# Fitting a minibinder to a basic patch on precorrin-2 dehydrogenase

A surface crowded with arginine and lysine poses a double problem: these side chains end in positive charges that prefer water or a polar partner, yet their long stems are partly hydrophobic. A 90-residue minibinder faces such a surface on precorrin-2 dehydrogenase from Halobacteriales. All structures and outcomes here are model predictions, untested by experiment.

Target sequence: MIPLFHDLSTKRVVVIGGGRVALRKARRFADETHLTVISPAFHDGFDALDCELVYERVDERTIGDYLDEVFLVVPATGDTELNGRLAMVADRAGCLVNRVDRPDPDGADSAGVTGDVIVPGTIHTEEITVAIATGGSSPATSKYLRRRLEPIIHEADPMVRLQRDLREELKRTVDTSEERKQRLWTVIEDEGVWNALADDYETARSLAREHVGLEP

Starting binder: MSNELLKKLFKQAMEETGNYNESAEKAFSEQVDSIFDEFYQIIGEAGSEEEEKHLLKDIVSDMLKKQPGLSKKDIKEISERFAELYFENE

Modelled complex:
């Protein structure tokens, strides 16, 4: 399994279903995608979501009208057989498919369904994204790891911005890629910079600039 | 977390929000195992405690909707407060 990160801000995602399962999936996508949710009726929780709601009952014969230029389809009805048929139509249309009723992508019944996608639990900071996938086998392990990783990732986040800013400036003042790389690494190794980043970005930036031979 | 503590926290959520309901207390006691079996199955999908709270709130809210004598506002208040209490005691 090779993980891929997609920028979905310009992509269309379709969730099929209006119950609690569909709502759970819709919450993951509503702020990040052009989300449409299709169902004859909707759980009250959809009132708070910023997404398009289409009040229709669809099946494998009618869903095709909604799949033009759709990146990802999530069949999330209460009917497992219908979900399978919807997945097949979406796959044939060239959409990626996330199956809510298939917790293991290596499951024995993978014949006739292709393009399955895992949407794992994800840690987001401004500059860093970390996804943790255990194949649905251990939700407890995923939660344990997320709680241990969260503070590490949040601490590291402002260094990404600092390193980007320093690199751009060093390109103007340092001729060789090798010397720029070495100077940037000295900032990574500097505990004083890390300690300052925990308190105040501008203080850390001034300290790092001084250490790499730039004006503070 | 024991079922006894979970039942106490659920009753506390109803009392603190002014929404005590005997039918809801009985239903929670009968369904606590199934509620948390579902919650534990899906918790790995959450990327934050806030997302975990939403998962738990939705499950509990749906149980509460089946009980007589609770408005939509009551259900929202109880389920939100219960989720807060759960994570305070986790």
């Amino acid at each position: 399994m090779i993980p891929l990160f997609h920028d979905l801000s310009t992509k269309r995602v379709v969730v099929i279903g209006g119950g609690r399962v569909a709502l759970r999936k819709a919450r993951r996508f509503a702020d990040e995608t052009h989300l449409t949710v299709i169902s004859p009726a909707f759980h009250d929780g959809f009132d708070a979501l910023d997404c398009e709601l289409v009040y229709e009952r669809v099946d494998e014969r009618t869903i095709g009208d909604y799949l033009d230029e759709v990146f990802l389809v999530v069949p999330a009805t209460g009917d497992t057989e219908l979900n399978g048929r919807l997945a097949m139509v979406a796959d044939r249309a060239g959409c990626l498919v996330n199956r809510v009723d298939r917790p293991d992508p290596d499951g024995a019944d993978s014949a006739g369904v292709t393009g399955d996608v895992i949407v794992p639990g994800t840690i987001h900071t401004e500059e860093i994204t970390v996804a943790i996938a255990t194949g649905g086998s251990s939700p407890a392990t995923s939660k344990y790891l997320r709680r241990r990783l969260e503070p590490i990732i949040h601490e590291a986040d402002p260094m990404v911005r600092l390193q980007r800013d320093l690199r751009e400036e060093l390109k103007r003042t340092v001729d060789t890629s090798e010397e720029r790389k070495q100077r940037l690494w000295t900032v990574i190794e500097d505990e004083g910079v890390w300690n300052a980043l925990a308190d105040d970005y501008e203080t850390a930036r001034s300290l790092a600039r001084e250490h790499v031979g730039l004006e503070p | 977390m024991s079922n006894e503590l979970l039942k106490k926290l659920f009753k506390q959520a109803m009392e603190e929000t002014g929404n005590y309901n005997e039918s809801a207390e009985k239903a929670f006691s009968e369904q606590v195992d199934s509620i948390f079996d579902e919650f534990y199955q899906i918790i790995g999908e959450a990327g934050s405690e806030e997302e975990e709270k939403h998962l738990l709130k939705d499950i509990v809210s749906d149980m509460l909707k089946k009980q007589p004598g609770l408005s939509k506002k009551d259900i929202k208040e109880i389920s939100e407060r219960f989720a807060e209490l759960y994570f305070e005691n986790e």

Every mutation is in the binder. Each variant is compared with the parent, the best design so far, and replaces it only by improving on it.

## 1. E45D

What happens to binding in the E45D variant?

It likely stays put. In binder helix 2, E45 rests against target R24 and forms salt bridges with R24 and K25. With the shorter aspartate, the binder shifts, and D45 hydrogen-bonds to target T134, G136 and S142 instead. Binder I43 moves from target P139 to R24, among other rearrangements. Gains and losses appear to cancel.

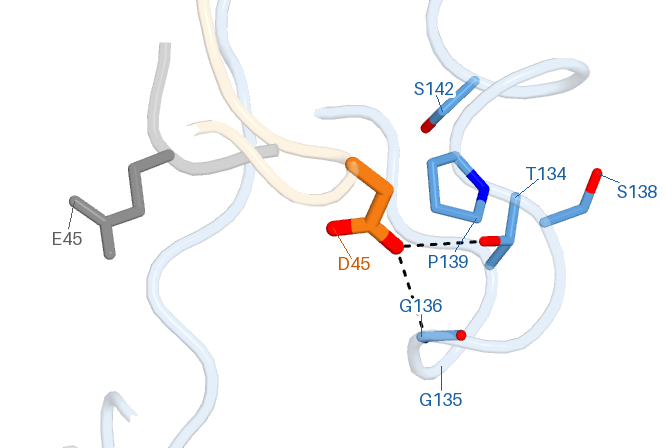
E45D near target T134, G136 and S142, with the old binder laid onto the new pose, the old side chain gray, the new one orange and target residues blue. Only one of the repeated predictions is pictured each time, with dashes for its possible hydrogen bonds; only those that persist from model to model count as bonds in the text.

## 2. E38Q

Judge E38Q: does binding drop, hold or climb?

It is predicted to drop. E38, in binder helix 2, forms a salt bridge with target R20. Glutamine has similar reach but offers only a hydrogen bond, suggesting that the charge itself matters.

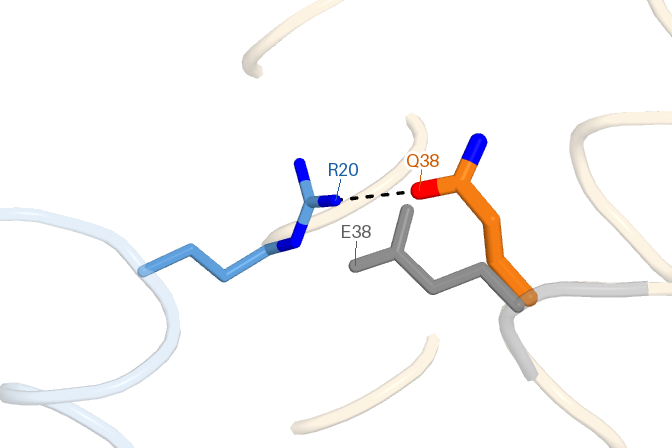
E38Q beside target R20.

## 3. D58E

Evaluate D58E: better binder, worse binder, or equivalent?

A worse binder, by prediction. D58, in binder helix 3, lies against target R20 and pairs with R27. Glutamate keeps the charge, so its extra length may be the difficulty. The variant cannot be placed reliably on the target, which leaves that explanation tentative.

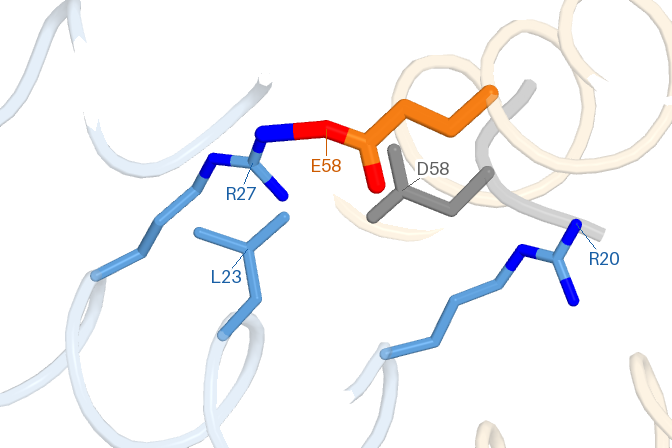
D58E with target R20, L23 and R27.

## 4. L55N

Does L55N favour or disfavour binding?

It favours predicted binding, and this variant becomes the parent. The leucine in binder helix 3 leans on target R24, whereas asparagine only grazes R24 and R27. No added interaction accounts for the gain. Perhaps a small, neutral amide suits these charged surroundings better than a hydrocarbon does.

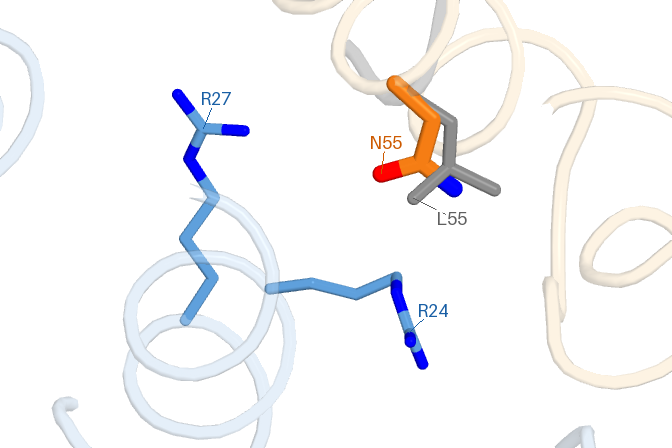
L55N beside target R24 and R27.

## 5. Q41N

Make a call on Q41N: keep, cut, or indifferent?

Indifferent; modelled binding is flat. Either amide in this helix 2 position merely brushes target P139, so shortening the side chain probably gives up little.

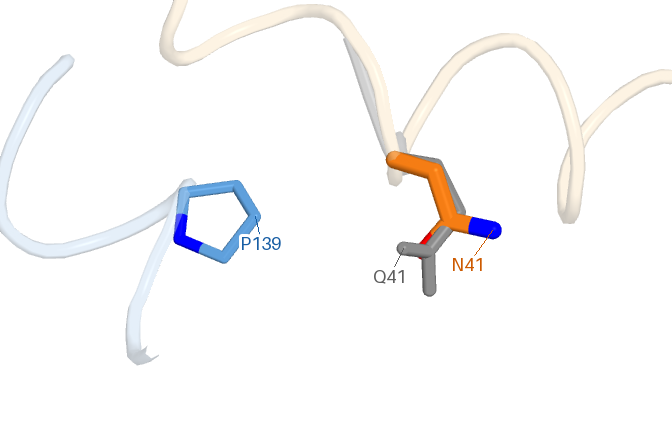
Q41N near target P139.

## 6. G44N

Is G44N affinity-enhancing, affinity-reducing, or affinity-neutral?

Affinity-reducing, in the model. G44, in binder helix 2, makes only glancing contact with target G121, P139, S142 and K143. Asparagine presses against G136 and P139 and hydrogen-bonds to S142 and the G136 backbone. Further contacts appear, including a salt bridge from binder E49 to target R147. These additions do not explain the loss, though accommodating a side chain where glycine had none may carry a cost.

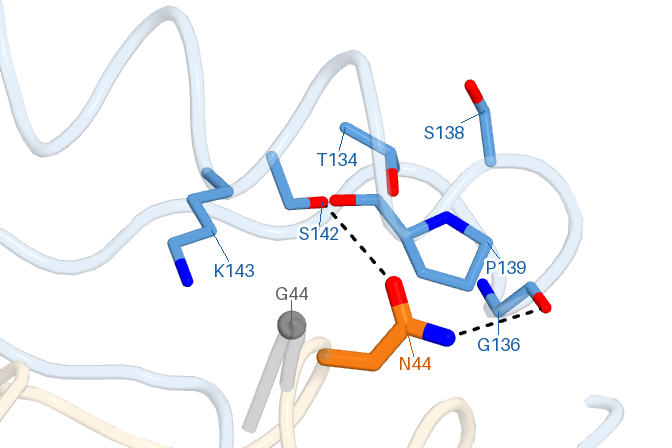
G44N among target G136, P139, S142 and K143.

## 7. D62F

What happens to binding with D62F?

It likely goes down sharply. D62, in binder helix 3, sits against target R20, forms a salt bridge with it and hydrogen-bonds to target H43. Phenylalanine can supply neither polar interaction, a plausible reason for the loss, although the variant's position on the target is uncertain.

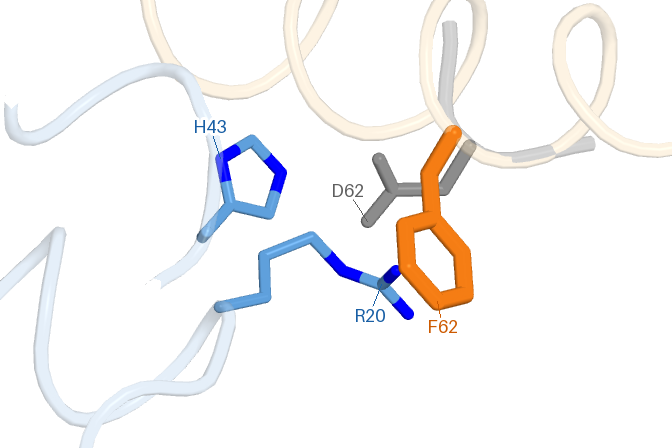
D62F laid onto the earlier design's pose, with target R20 and H43.

## 8. I42R

Judge I42R: does binding climb, drop or hold steady?

Predicted binding drops steeply. I42, in binder helix 2, provides an uncharged surface for target R24. Arginine still touches R24 but brings a positive charge close to it, so repulsion is the likely cause. Binder E90 also loses its salt bridge with target R147.

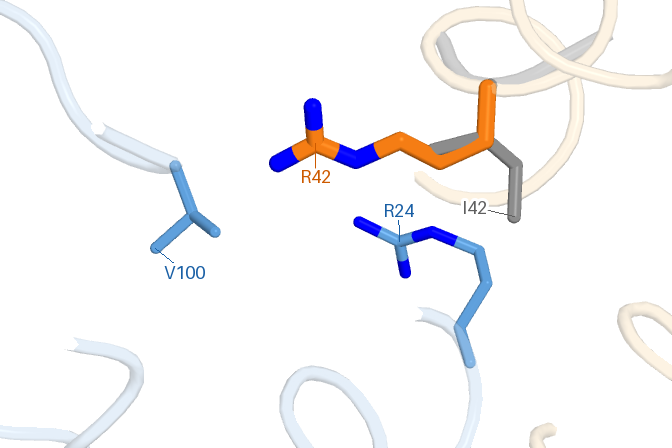
I42R with target R24 and V100.

## 9. E52T

Evaluate E52T: better, worse, or equivalent?

It is expected to bind worse. From binder helix 3, E52 lies along target K143 and forms salt bridges with K143 and R146. Threonine, short and neutral, makes no lasting contact. New contacts elsewhere, including a backbone hydrogen bond between binder A46 and target T122, apparently fail to compensate. Binder E49 also approaches the like-charged target E150.

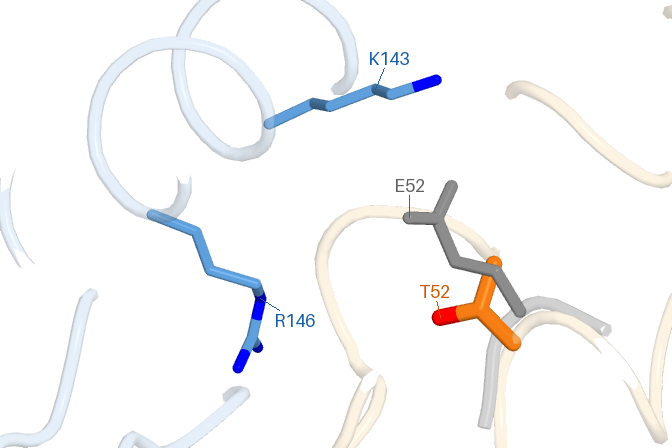
E52T with target K143 and R146.

## 10. H54Q

Does H54Q favour or disfavour binding?

It favours binding in the model and joins L55N in the parent. Histidine in binder helix 3 scarcely reaches target R27, while glutamine settles against it. A flexible, neutral side chain may follow the arginine more closely than a rigid ring can.

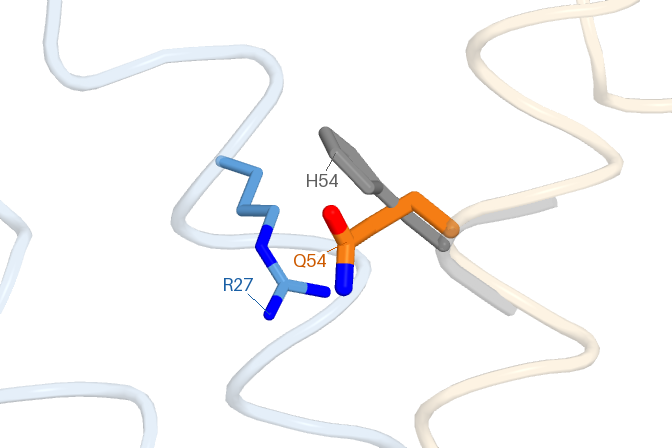
H54Q beside target R27.

## 11. Y20S

What is the call on Y20S: keep, cut, or indifferent?

Indifferent; predicted binding is level. Neither tyrosine nor serine in this binder loop holds any contact with the target, which probably explains why so large a change in size matters so little.

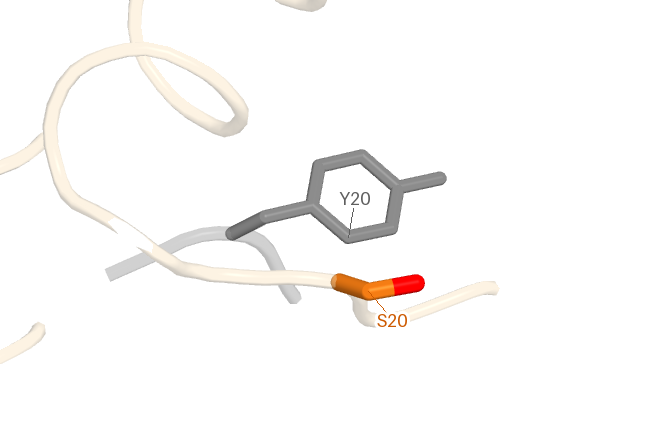
Y20S, with no target residue close enough to be drawn.

## 12. E45D

On the current parent, is E45D affinity-enhancing, affinity-reducing, or affinity-neutral?

Affinity-neutral by prediction, as before. Binder E45 pairs with target R24 and K25, whereas D45 pairs only with R24. Binder N55 also loses its packing against R24. Both tests of this mutation suggest that the K25 salt bridge is dispensable.

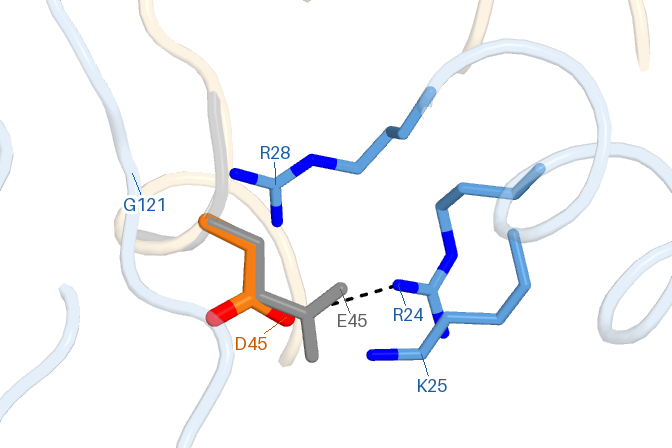
E45D with target R24, K25, R28 and G121.

## 13. E51D

What happens to binding in the E51D variant?

It likely stays where it is. Both acids in this helix 3 position only skim target R28. Hydrogen bonds appear from the backbone of binder E45 to target R28, and from the backbones of binder A46 and G47 to target T122, without evident benefit.

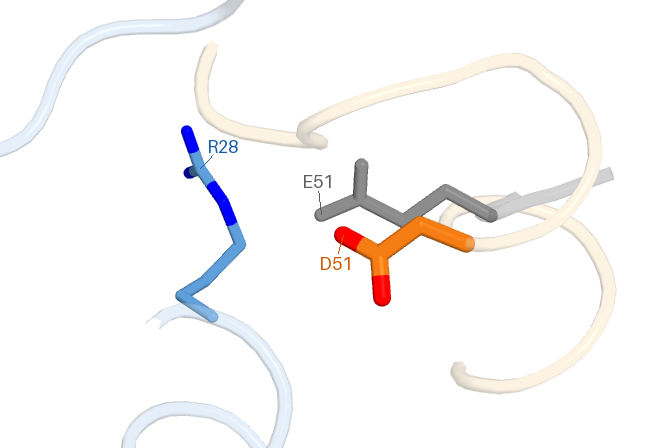
E51D near target R28.

## 14. N55D

Judge N55D: does binding hold, climb or drop?

It is predicted to drop a long way. In the current parent, N55 rests against target R24. Aspartate preserves that contact and adds a salt bridge, but the binder shifts. Binder I43 leaves target P139 and K143, and binder E52 no longer lies along K143. This lost packing may outweigh both the bridge and new backbone hydrogen bonds from the binder to target R24 and R146. An attractive local charge pair need not improve the whole interface.

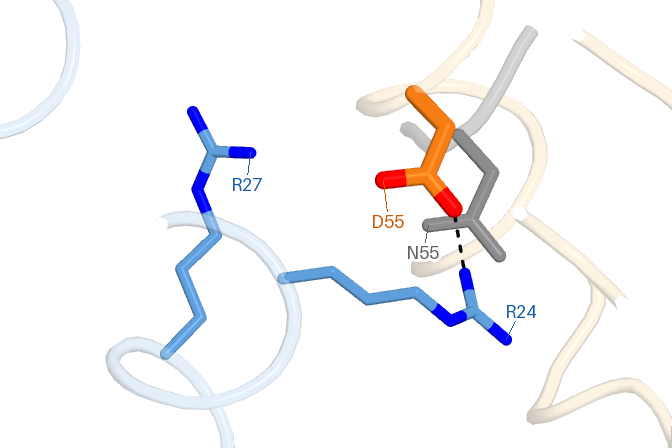
N55D beside target R24 and R27.

## 15. G47N

Evaluate G47N: better binder, worse binder, or equivalent?

Equivalent, as modelled. G47, in a binder loop, lightly touches target T122, I123, R146 and E150. Asparagine nestles against T122 and hydrogen-bonds to its backbone and to target R28, while binder Y40 and E45 also gain contacts. Why these bring no benefit is unclear; stripping water from the amide may offset them.

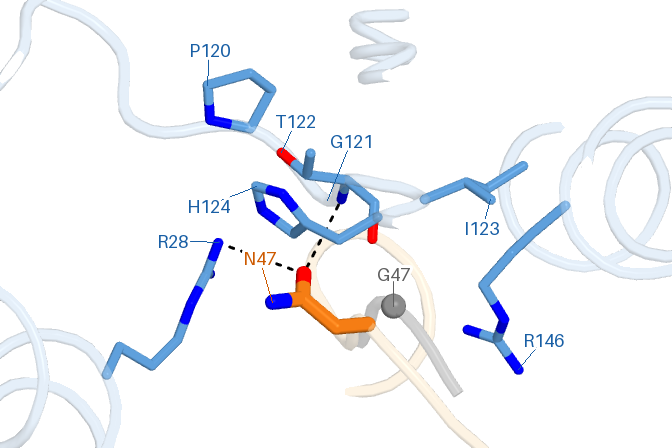
G47N among target R28, T122, I123 and R146.

## 16. D62K

Does D62K favour or disfavour binding?

It strongly disfavours predicted binding. Lysine gives up the aspartate's interactions with target R20 and H43 and places a positive charge beside R20. Binder N55, I59 and K65 also lose their contacts with target R24, R20 and D44, respectively. Together with D62F, this points to the aspartate as an anchor for helix 3.

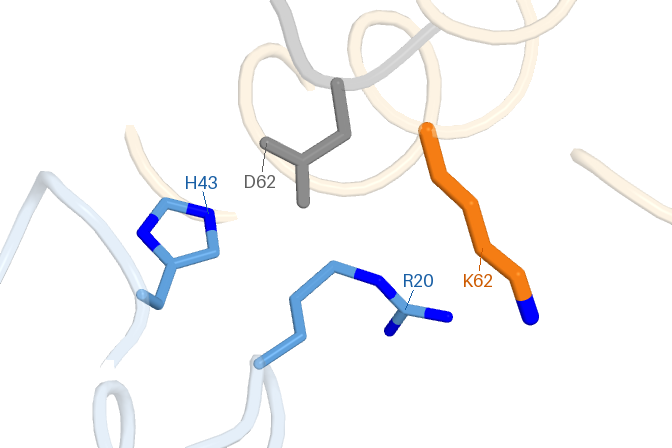
D62K with target R20 and H43.

## 17. Q41K

Make a call on Q41K: keep, cut, or indifferent?

Indifferent; computed binding is about the same. Lysine, like glutamine, hardly meets target P139, and a new salt bridge from binder E51 to target R28 brings no net gain. As with Q41N, the position seems too peripheral to matter much.

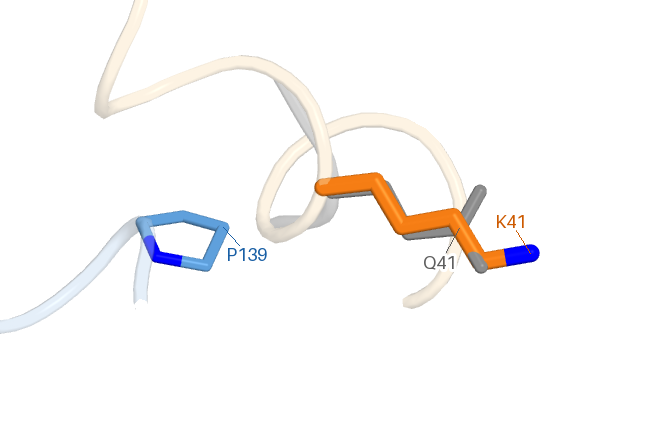
Q41K near target P139.

## 18. E52D

Categorise E52D: affinity-enhancing, affinity-reducing, or affinity-neutral?

Affinity-reducing, by prediction. Aspartate retains the salt bridge to target R146 but loses both the packing and the bridge with K143. Threonine loses K143 too, so this position appears to need glutamate's reach; charge alone is not enough.

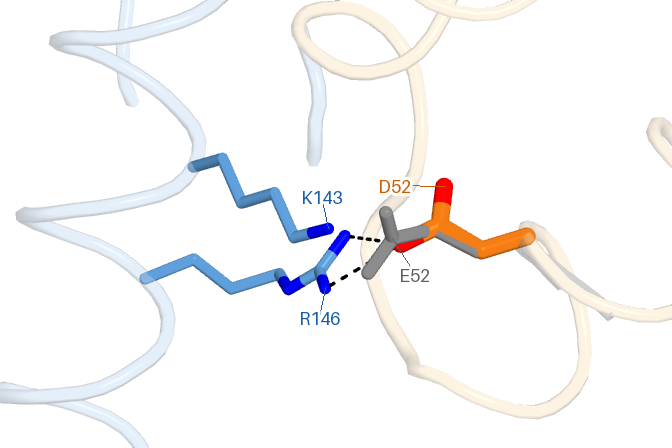
E52D with target K143 and R146.

## What this target wants

The best design carries L55N/H54Q. It is predicted to bind far better than the starting design, and its interface is modelled with confidence.

Final binder: MSNELLKKLFKQAMEETGNYNESAEKAFSEQVDSIFDEFYQIIGEAGSEEEEKQNLKDIVSDMLKKQPGLSKKDIKEISERFAELYFENE

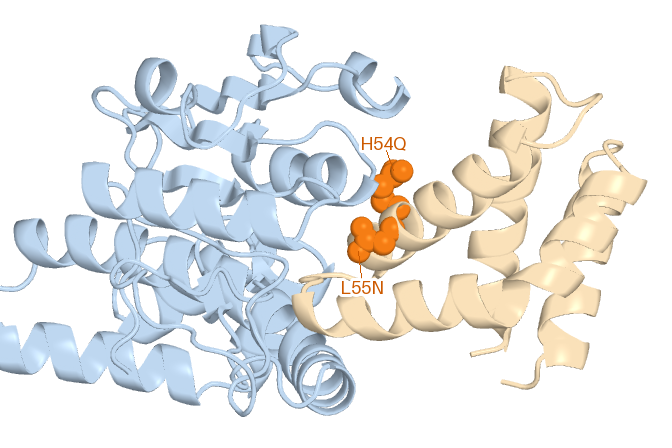
The whole final complex, with the target pale blue, the binder pale orange and the L55N/H54Q side chains as orange spheres.

The predictions favour precisely placed acids on the binder: E38 and D62 at target R20, D58 at target R27, and E52 spanning target K143 and R146. Length matters in both directions, with aspartate preferred at 58 and glutamate at 52, although either serves at 45.

Between those acids, the predictions favour uncharged side chains. Binder I42 meets target R24, and the amides Q54 and N55 meet target R27 and R24, respectively. Binder I43 adds hydrophobic packing against target P139 and K143, as does I59 against target R20, though neither is tested by mutation. Binder positions 20, 41, 47 and 51 tolerate the substitutions tried.

The changes to avoid, on these predictions, are a positive charge at 42 or 62, an aromatic ring at 62, loss of the charge at 38 or 52, asparagine in place of G44, and aspartate at 55, even with a target arginine within reach.